Engineer: A lone phenylalanine sits among the mostly aliphatic side chains of this helical site, on a DUF7344 domain-containing protein from Halobacteriales. The target sequence is MSGDERGAGEFELLVREQESVTSVDDVLRRSDGCSVETIMDVLGHRRRRYVLYHLREHDTAVAESLADHIAERERDGSTVTPDPARRERLRTELLHTHLPKLDDAGAITFERTGEFVEYDASETLELFVELAARAEE

The starting minibinder, 83 residues long, is SEEEEEELEEIEEELEELLEEAEEELEENEEDEEIEGIIDFLRFMLKIVRFLRKPKKKKKDLLRKLVLKALKVFLKRVKKRSQ

This is the structural model for those sequences.
């Protein structure tokens, strides 16, 4: 059993007594392997943020539904006639750029054959995703 | 703390200056993908800073410190790219 969910912090008392928190970088590095570089790469693009906001609430999606959702979010209720070519460029961008980057960073699991996506963010990354979502409400 | 608020204010001012410079560069030189990406990222960072500067009721001090540190790293990288 790899569970240490007791969260008793017994190792915090033993190991961190002399150094309760050596640095924020150490906390980010040690908690679940998620670095500032990874967080920056993941959250650095609007559409990657929108993917994560959606998946945080829904857990899974297919790329086409993500493209639809993001297109609606970018339209922000506008009554302008939808542009199917823009929708297709968005889907292509997701498949070839954003979903691979999120998968490489460990934020999602991306199955290319089925174009299926599952949320997989670490605890540290999820905190930043939540912060970002709140800041962008 | 008061020191954290001063740091956030300074970071906000620097981000606003960098954003203005990036927007001017976009107008002069349509290097569309890279410059637009920098602009989007700077706007996102500004949203984070402004959110952190709002009066907080239930934010954890540790999360605020972690995000402040991350913002400093992000800002340093953006400045490096703009040079």
């Amino acid at each position: 059993m790899s569970g240490d969910e007791r969260g008793a912090g017994e190792f915090e008392l033993l190991v961190r007594e002399q150094e309760s928190v050596t640095s924020v970088d150490d906390v980010l590095r040690r908690s679940d392997g998620c670095s500032v570089e990874t967080i920056m790469d993941v959250l650095g693009h609007r559409r990657r943020r929108y993917v994560l906001y959606h998946l945080r609430e829904h857990d899974t999606a297919v790329a086409e539904s993500l493209a639809d959702h993001i297109a609606e979010r970018e339209r922000d209720g506008s009554t302008v006639t939808p542009d199917p070519a823009r929708r297709e460029r968005l889907r292509t961008e997701l498949l070839h750029t954003h979903l691979p980057k999120l998968d490489d960073a460990g934020a999602i699991t991306f199955e290319r054959t089925g174009e299926f996506v599952e949320y997989d963010a670490s605890e540290t990354l999820e905190l930043f995703v939540e912060l970002a979502a709140r800041a962008e409400e | 703390s008061e020191e954290e608020e001063e740091e956030l204010e300074e970071i906000e001012e620097e981000l606003e200056e960098l954003l203005e410079e990036a927007e001017e560069e976009l107008e002069e030189n349509e290097e569309d993908e890279e410059i637009e990406g920098i602009i989007d990222f700077l706007r996102f960072m500004l949203k984070i800073v402004r959110f952190l500067r709002k009066p907080k009721k239930k934010k954890k001090d540790l999360l605020r410190k972690l995000v402040l540190k991350a913002l400093k790293v992000f800002l340093k990288r953006v400045k490096k790219r703009s040079q």

How do they meet?

Analyst: Binder helices 2 and 3 cover a hydrophobic surface that includes that residue, the target's Phe128, along with its Met40 and Leu131. The target's Arg46, Arg49 and Glu136 add charge. Every structure and every gain, loss or tie here is computed, not measured.

Engineer: What does the first round, Glu21→Ile/Ile48→Val/Ala70→Val, do to the binder?

Analyst: It ranks better and becomes the parent, the design that further mutations build on. In helix 3, Ala70 touches only the target's Phe128, while the larger valine also reaches Val36 and Ile39. Val48 in helix 2 makes lighter contact than isoleucine, and position 21 has no lasting contact either way. Fuller packing at 70 is a plausible cause, though not isolated.

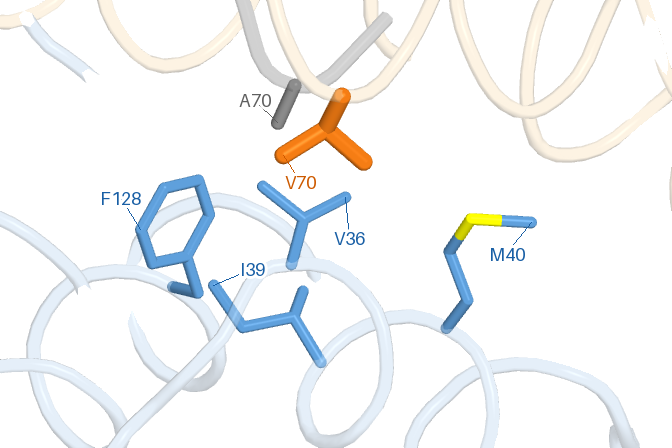
Ala70→Val beside target Val36, Ile39, Met40 and Phe128, with the old side chain gray, the new one orange and target residues blue. These views use one predicted model apiece and draw its polar contacts as dashes; the text goes by what most predictions agree on, which may be fewer bonds.

Engineer: And Phe41→Gly/Lys47→Val?

Analyst: That is predicted to diminish binding sharply, with no reliable placement on the target. In the parent's helix 2, Phe41 lies on the target's Gly44 and Lys47 against its Glu136. Glycine removes the ring and can weaken a helix, while valine removes a complementary charge. Either could matter.

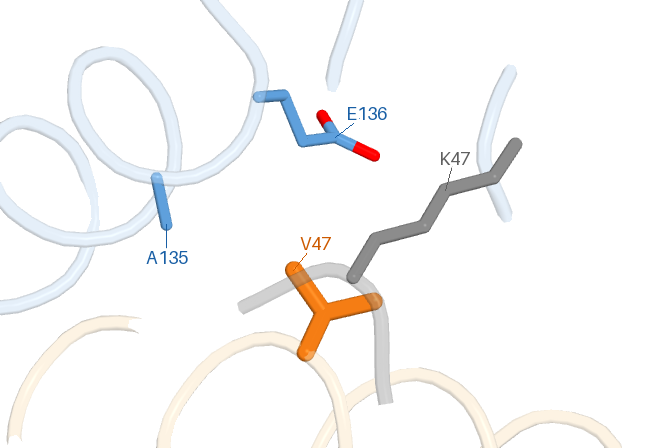
Lys47→Val near target Ala135 and Glu136.

Engineer: What about Asp40→Glu/Phe51→Trp/Leu52→Met/Leu62→Ile?

Analyst: It ranks far worse, again without a trustworthy pose. The parent's Asp40 forms a salt bridge with the target's Arg49, and Phe51 covers its Leu131, Arg134 and Ala135; both leucines only graze the target. A longer acid or bulkier ring may fit poorly, but the four effects cannot be separated.

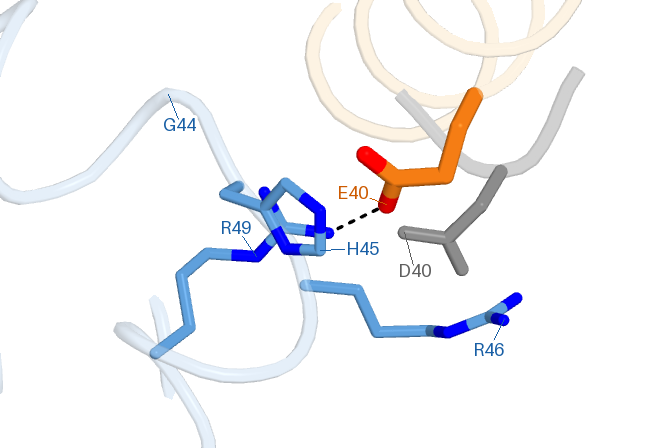
Asp40→Glu near target Gly44, His45, Arg46 and Arg49.

Engineer: How does Lys47→Phe/Lys65→Ser fare?

Analyst: It is predicted to destabilize the complex severely, leaving the pose uncertain. Phenylalanine cannot match the charge of the target's Glu136, and serine in helix 3 may be too short to reach its Val24 as Lys65 does.

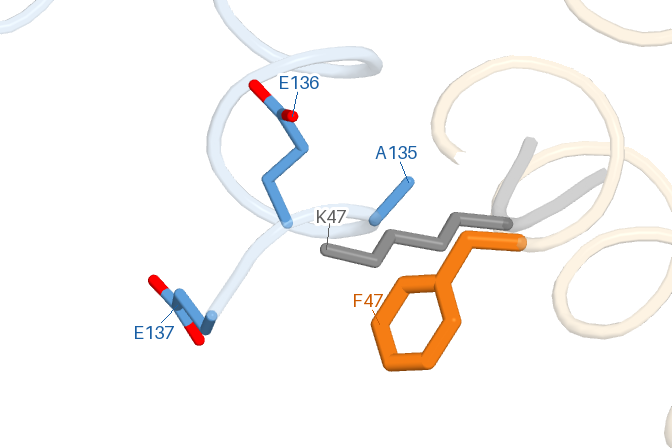
Lys47→Phe, overlaid on the parent's pose, near target Ala135, Glu136 and Glu137.

Engineer: Take Lys65→Ile/Val73→Thr/Arg77→Phe.

Analyst: This helix 3 set ranks worse, and the binder shifts. Ile65 leaves the target's Val24, and the more polar Thr73 keeps its Val36 but loses Met40. Phe77 still touches the target's Met40 but gives up arginine's salt bridge with Glu37. These losses may add up.

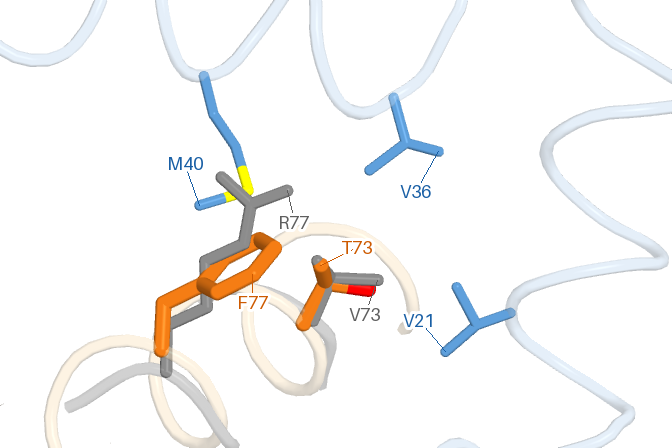
Val73→Thr and Arg77→Phe near target Val21, Val36 and Met40, with the old binder overlaid on the new pose.

Engineer: What happens with Asp61→Ser/Leu66→Lys/Arg77→Ser?

Analyst: Predicted binding diminishes greatly, and the pose moves. Leu66 nestles against the target's Val24, Val27 and Leu28, whereas lysine merely brushes Thr124, Leu127 and Phe128. Ser77 loses the target's Met40 and Glu37, and loop position 61 stays out of contact. Lost hydrophobic packing is a likely cost.

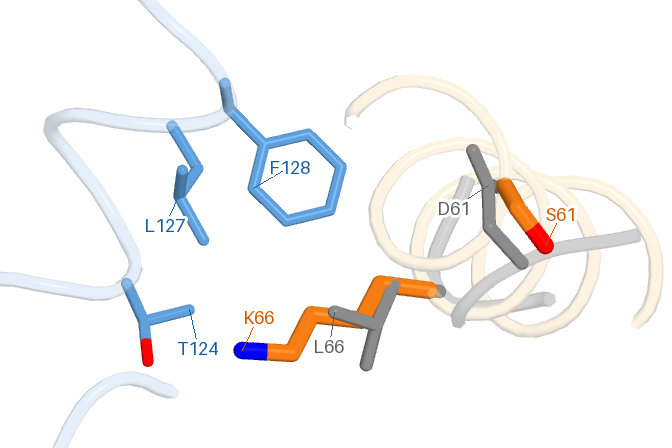
Leu66→Lys and Asp61→Ser with target Thr124, Leu127 and Phe128, the old binder overlaid on the new pose.

Engineer: And Lys47→Gln/Phe51→Ile/Leu62→Glu?

Analyst: It ranks far worse, and no dependable pose emerges. Glutamine offers the target's Glu136 polarity without charge, and β-branched isoleucine may cover its Leu131 and Ala135 less well than a ring. The parent's Leu62 is only marginally in contact.

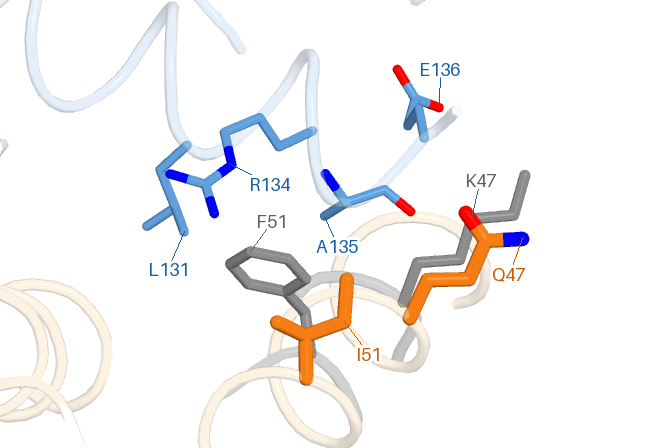
Phe51→Ile and Lys47→Gln, overlaid on the parent's pose, near target Leu131, Arg134, Ala135 and Glu136.

Engineer: What does Leu63→Lys do?

Analyst: It is predicted to boost binding and is carried forward. Lysine's hydrocarbon stem preserves this helix 3 position's contact with the target's Leu127, while its tip adds a salt bridge to Glu123. The pose shifts, costing the target contacts of Leu66 with Val24, Lys69 with Asp25 and Val70 with Ile39. The gain belongs to this mutation, perhaps through the new charge pair.

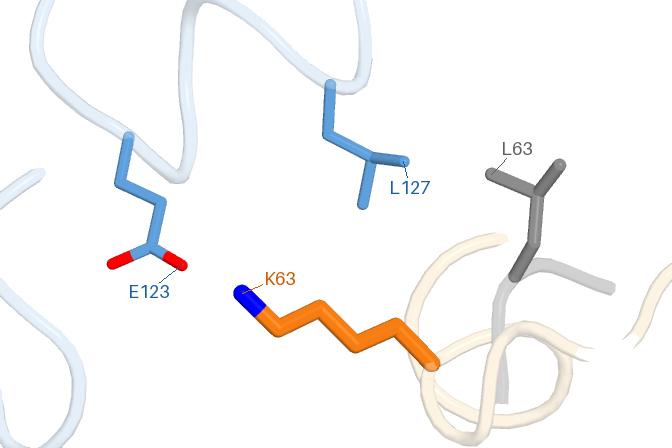
Leu63→Lys beside target Glu123 and Leu127, with the old binder overlaid on the new pose.

Engineer: How about Lys47→Ile/Lys69→Ile?

Analyst: The pair ranks far worse, with no credible pose. In the parent, Lys47 rests on the target's Ala135 and Glu136, and Lys69 in helix 3 on its Val24. Every replacement of Lys47 so far fares badly, suggesting that its charge and reach matter, although none comes alone.

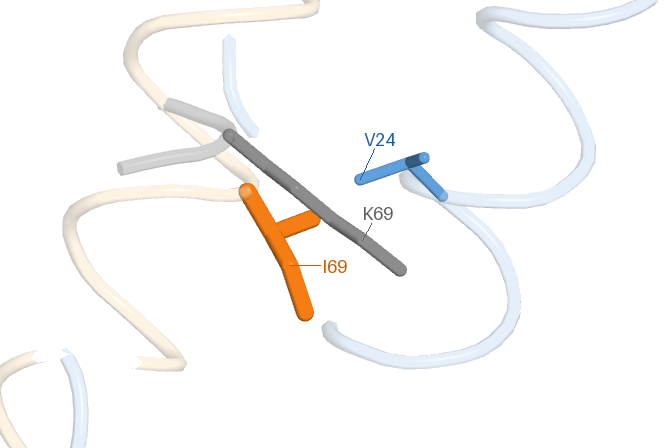
Lys69→Ile near target Val24.

Engineer: And Leu66→Lys/Phe74→Leu/Arg77→Leu?

Analyst: These are predicted to destabilize the complex. Lys66 trades packing on the target's Leu28 for a hydrogen bond to Thr124. Further along helix 3, Leu74 keeps the target's Val36 and Met40 but misses Ile39, and Leu77 stays on Met40. The hydrogen bond may not repay the lost packing.

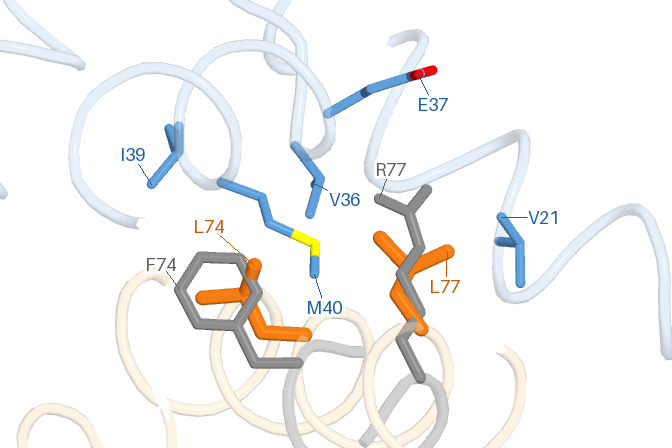
Phe74→Leu and Arg77→Leu near target Val21, Val36, Glu37, Ile39 and Met40.

Engineer: What comes of Phe41→Trp/Leu66→Val/Lys69→Leu/Phe74→Gly?

Analyst: It ranks far worse and has no convincing placement. All four original residues touch the target. Tryptophan may crowd its Met40 and Gly44, while glycine removes the ring covering its Val36, Ile39 and Met40. No single culprit can be identified.

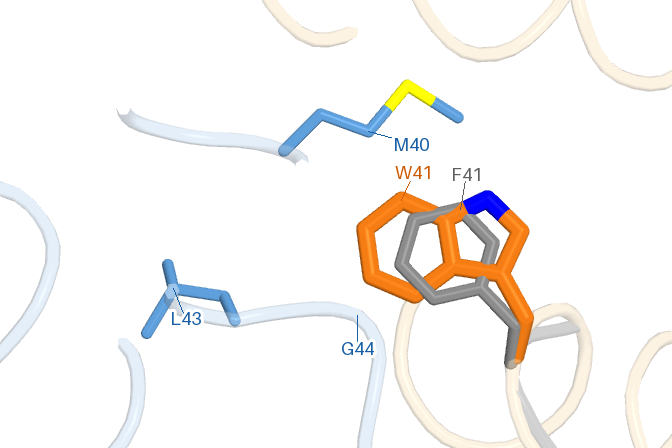
Phe41→Trp, overlaid on the parent's pose, near target Met40, Leu43 and Gly44.

Engineer: Consider Val67→Ile/Arg77→Leu.

Analyst: Predicted to stabilize the complex, this becomes the parent. Ile67 in helix 3 keeps the target's Phe128 and Leu131, and Leu77 keeps its Met40. Val73 gains the target's Val24, while Lys47 loses its Ala135. Both new side chains may suit their nonpolar neighbours, but largely unchanged contacts explain little.

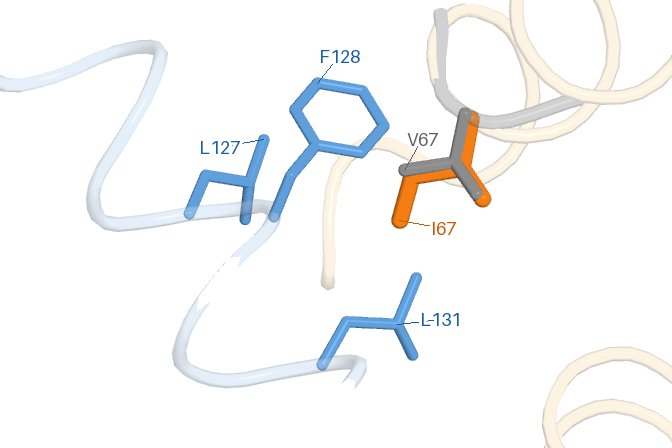
Val67→Ile beside target Leu127, Phe128 and Leu131.

Engineer: And Leu66→Lys/Val73→Ala?

Analyst: It ranks far worse, despite new hydrogen bonds from Lys66 to the target's Thr124 and from Lys76 to its Ser20. Lys66 even retains the target's Leu28, but Ala73 loses its Val24. A charge beside a greasy patch and a smaller side chain at 73 probably outweigh those bonds.

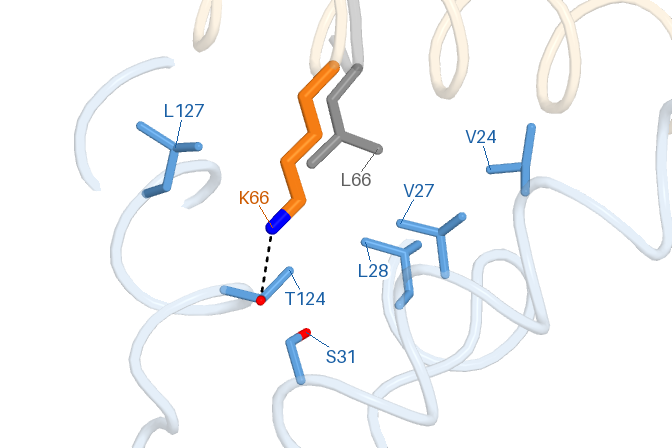
Leu66→Lys among target Val24, Val27, Leu28, Ser31, Thr124 and Leu127.

Engineer: What about Lys65→Arg?

Analyst: The ranking is essentially unchanged, so the parent stays. The charge is conserved, and neither side chain holds a target contact in this pose.

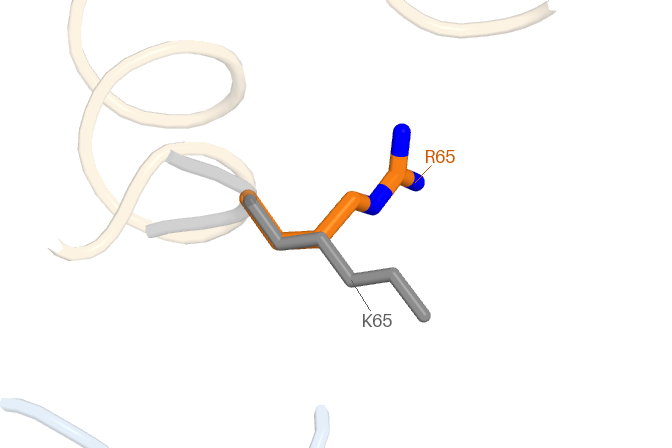
Lys65→Arg, with no target residue near enough to draw.

Engineer: And Glu16→Lys/Phe51→Leu/Lys65→Arg?

Analyst: It ranks about level and is not kept. Positions 16, in helix 1, and 65 make no lasting contact. Leu51 holds the target's Arg134 and Ala135, though both it and Leu52 lose Leu131, and Lys47 regains Ala135. An aromatic ring at 51 therefore seems dispensable.

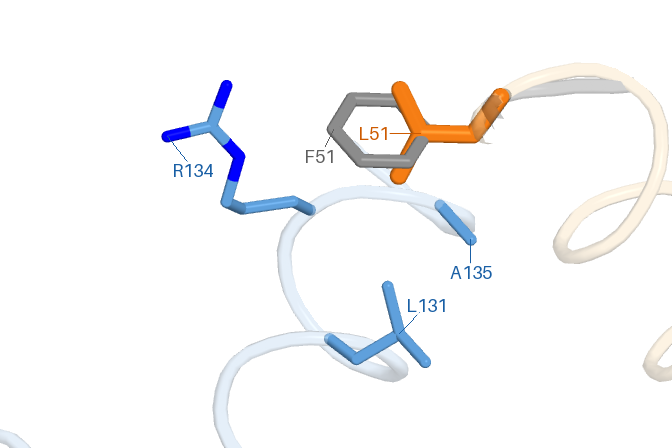
Phe51→Leu near target Leu131, Arg134 and Ala135, with the old binder overlaid on the new pose.

Engineer: How does Phe51→Gln/Lys69→Asn/Val70→Ile compare?

Analyst: It is predicted to diminish binding substantially. Gln51 and Asn69 keep their neighbours but put polar amides against nonpolar surface. Ile70 retains the target's Phe128 and loses Val36, and Lys47 loses its salt bridge to the target's Glu136. Poorer chemical matching and that lost bridge could both contribute.

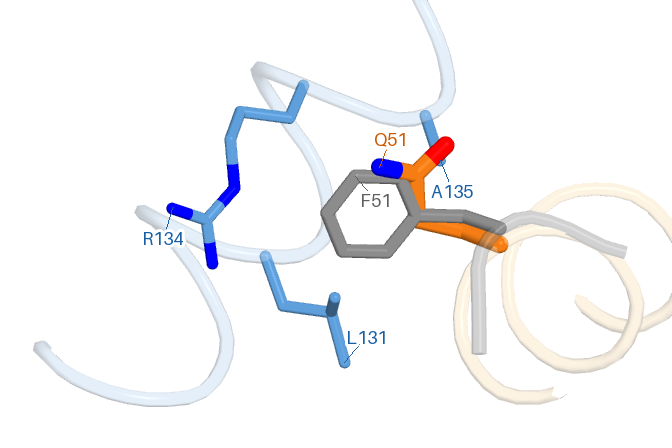
Phe51→Gln beside target Leu131, Arg134 and Ala135.

Engineer: What of Pro55→Ile/Leu62→Glu/Ile67→Gln/Phe74→Ile?

Analyst: It ranks better and becomes the parent. The longer Gln67 adds the target's Leu127 to Phe128 and Leu131. Ile74 keeps only the target's Met40, which Phe41 no longer touches. Glu62 gives up faint contacts, and loop position 55 has none either way. Glutamine's reach may help, but the contacts do not clearly account for the gain.

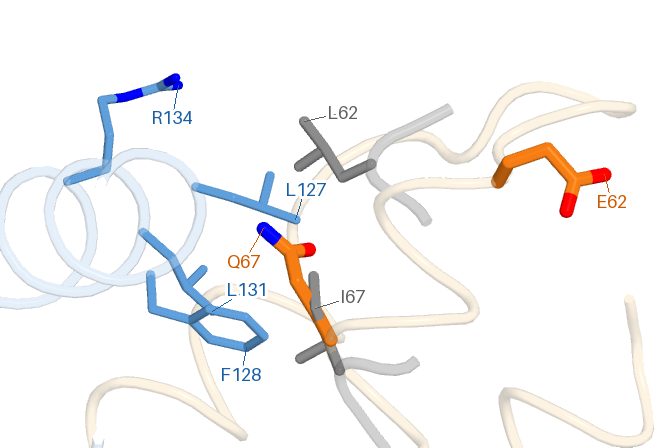
Ile67→Gln and Leu62→Glu with target Leu127, Phe128, Leu131 and Arg134.

Engineer: And Phe44→Met/Lys58→Glu/Ile74→Phe?

Analyst: That ranks worse, with a shifted pose. Met44 in helix 2 keeps the target's Arg49, Ala132 and Glu136 but loses Leu43. The restored Phe74 moves from the target's Met40 to Leu43 and Phe128, and loop position 58 stays clear. Asp40 and Phe41 gain contacts, but Leu52, Lys63 and Leu66 lose theirs. Methionine may fill its space less well than the ring, though position 74 could share the blame.

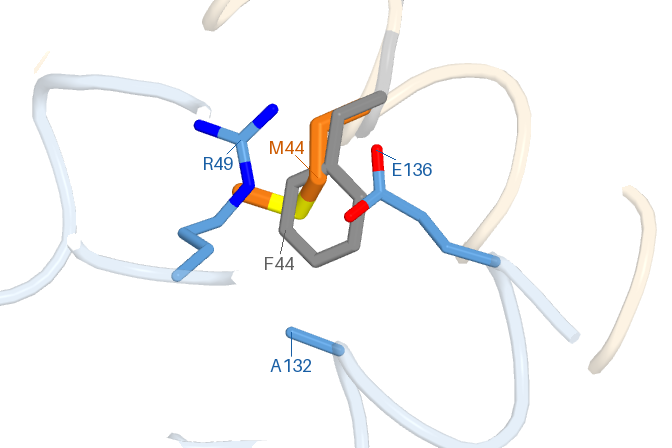
Phe44→Met near target Arg49, Ala132 and Glu136, with the old binder overlaid on the new pose.

Engineer: Which design comes out ahead overall?

Analyst: The one from the Pro55→Ile/Leu62→Glu/Ile67→Gln/Phe74→Ile round, which also inherits Ile21, Val48, Lys63, Val70 and Leu77. It ranks far better than the start, with a confidently predicted interface. Its sequence is SEEEEEELEEIEEELEELLEIAEEELEENEEDEEIEGIIDFLRFMLKVVRFLRKIKKKKKDEKRKLQLKVLKVILKLVKKRSQ

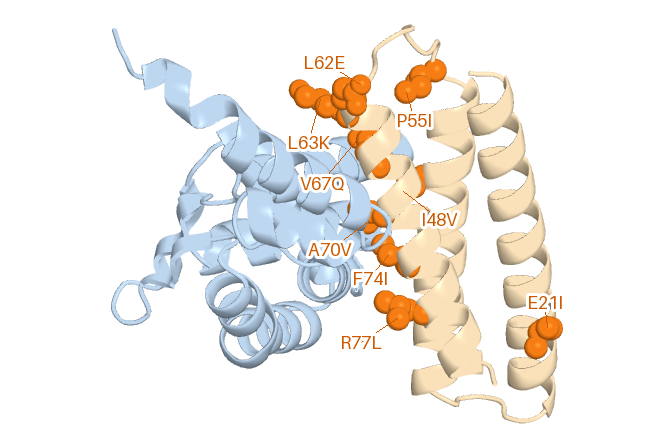
The final complex, with the target pale blue, the binder pale orange and side chains that differ from the start as orange spheres.

Engineer: So what does this target want from a binder?

Analyst: The predictions favor two hydrophobic helix faces with charged edges, though most evidence comes from combined mutations. On helix 2, they keep Asp40 for the target's Arg49 and Lys47 for its Glu136. They also keep Phe41 over the target's Gly44, Phe44 between its Leu43 and Ala132, and Val48 plus phenylalanine or leucine at 51 along its Leu131-to-Ala135 stretch.

On helix 3, they favor aliphatic Leu66, Val70, Val73, Ile74 and Leu77 across the target's Val24, Leu28, Val36, Met40 and Phe128. Long polar side chains fit at 63, 67 and 69. Lys63 is the only gain isolated to one mutation, although its salt bridge is absent from the final model.

The predictions disfavor designs that remove the charge at 47, put lysine at 66, replace Lys69, shrink or add polarity at 73, or swap either Phe41 or Phe51 for tryptophan. Glycine at 41 or 74 also appears only in poorly ranked designs, and extra hydrogen bonds do not seem to make up for lost hydrophobic packing.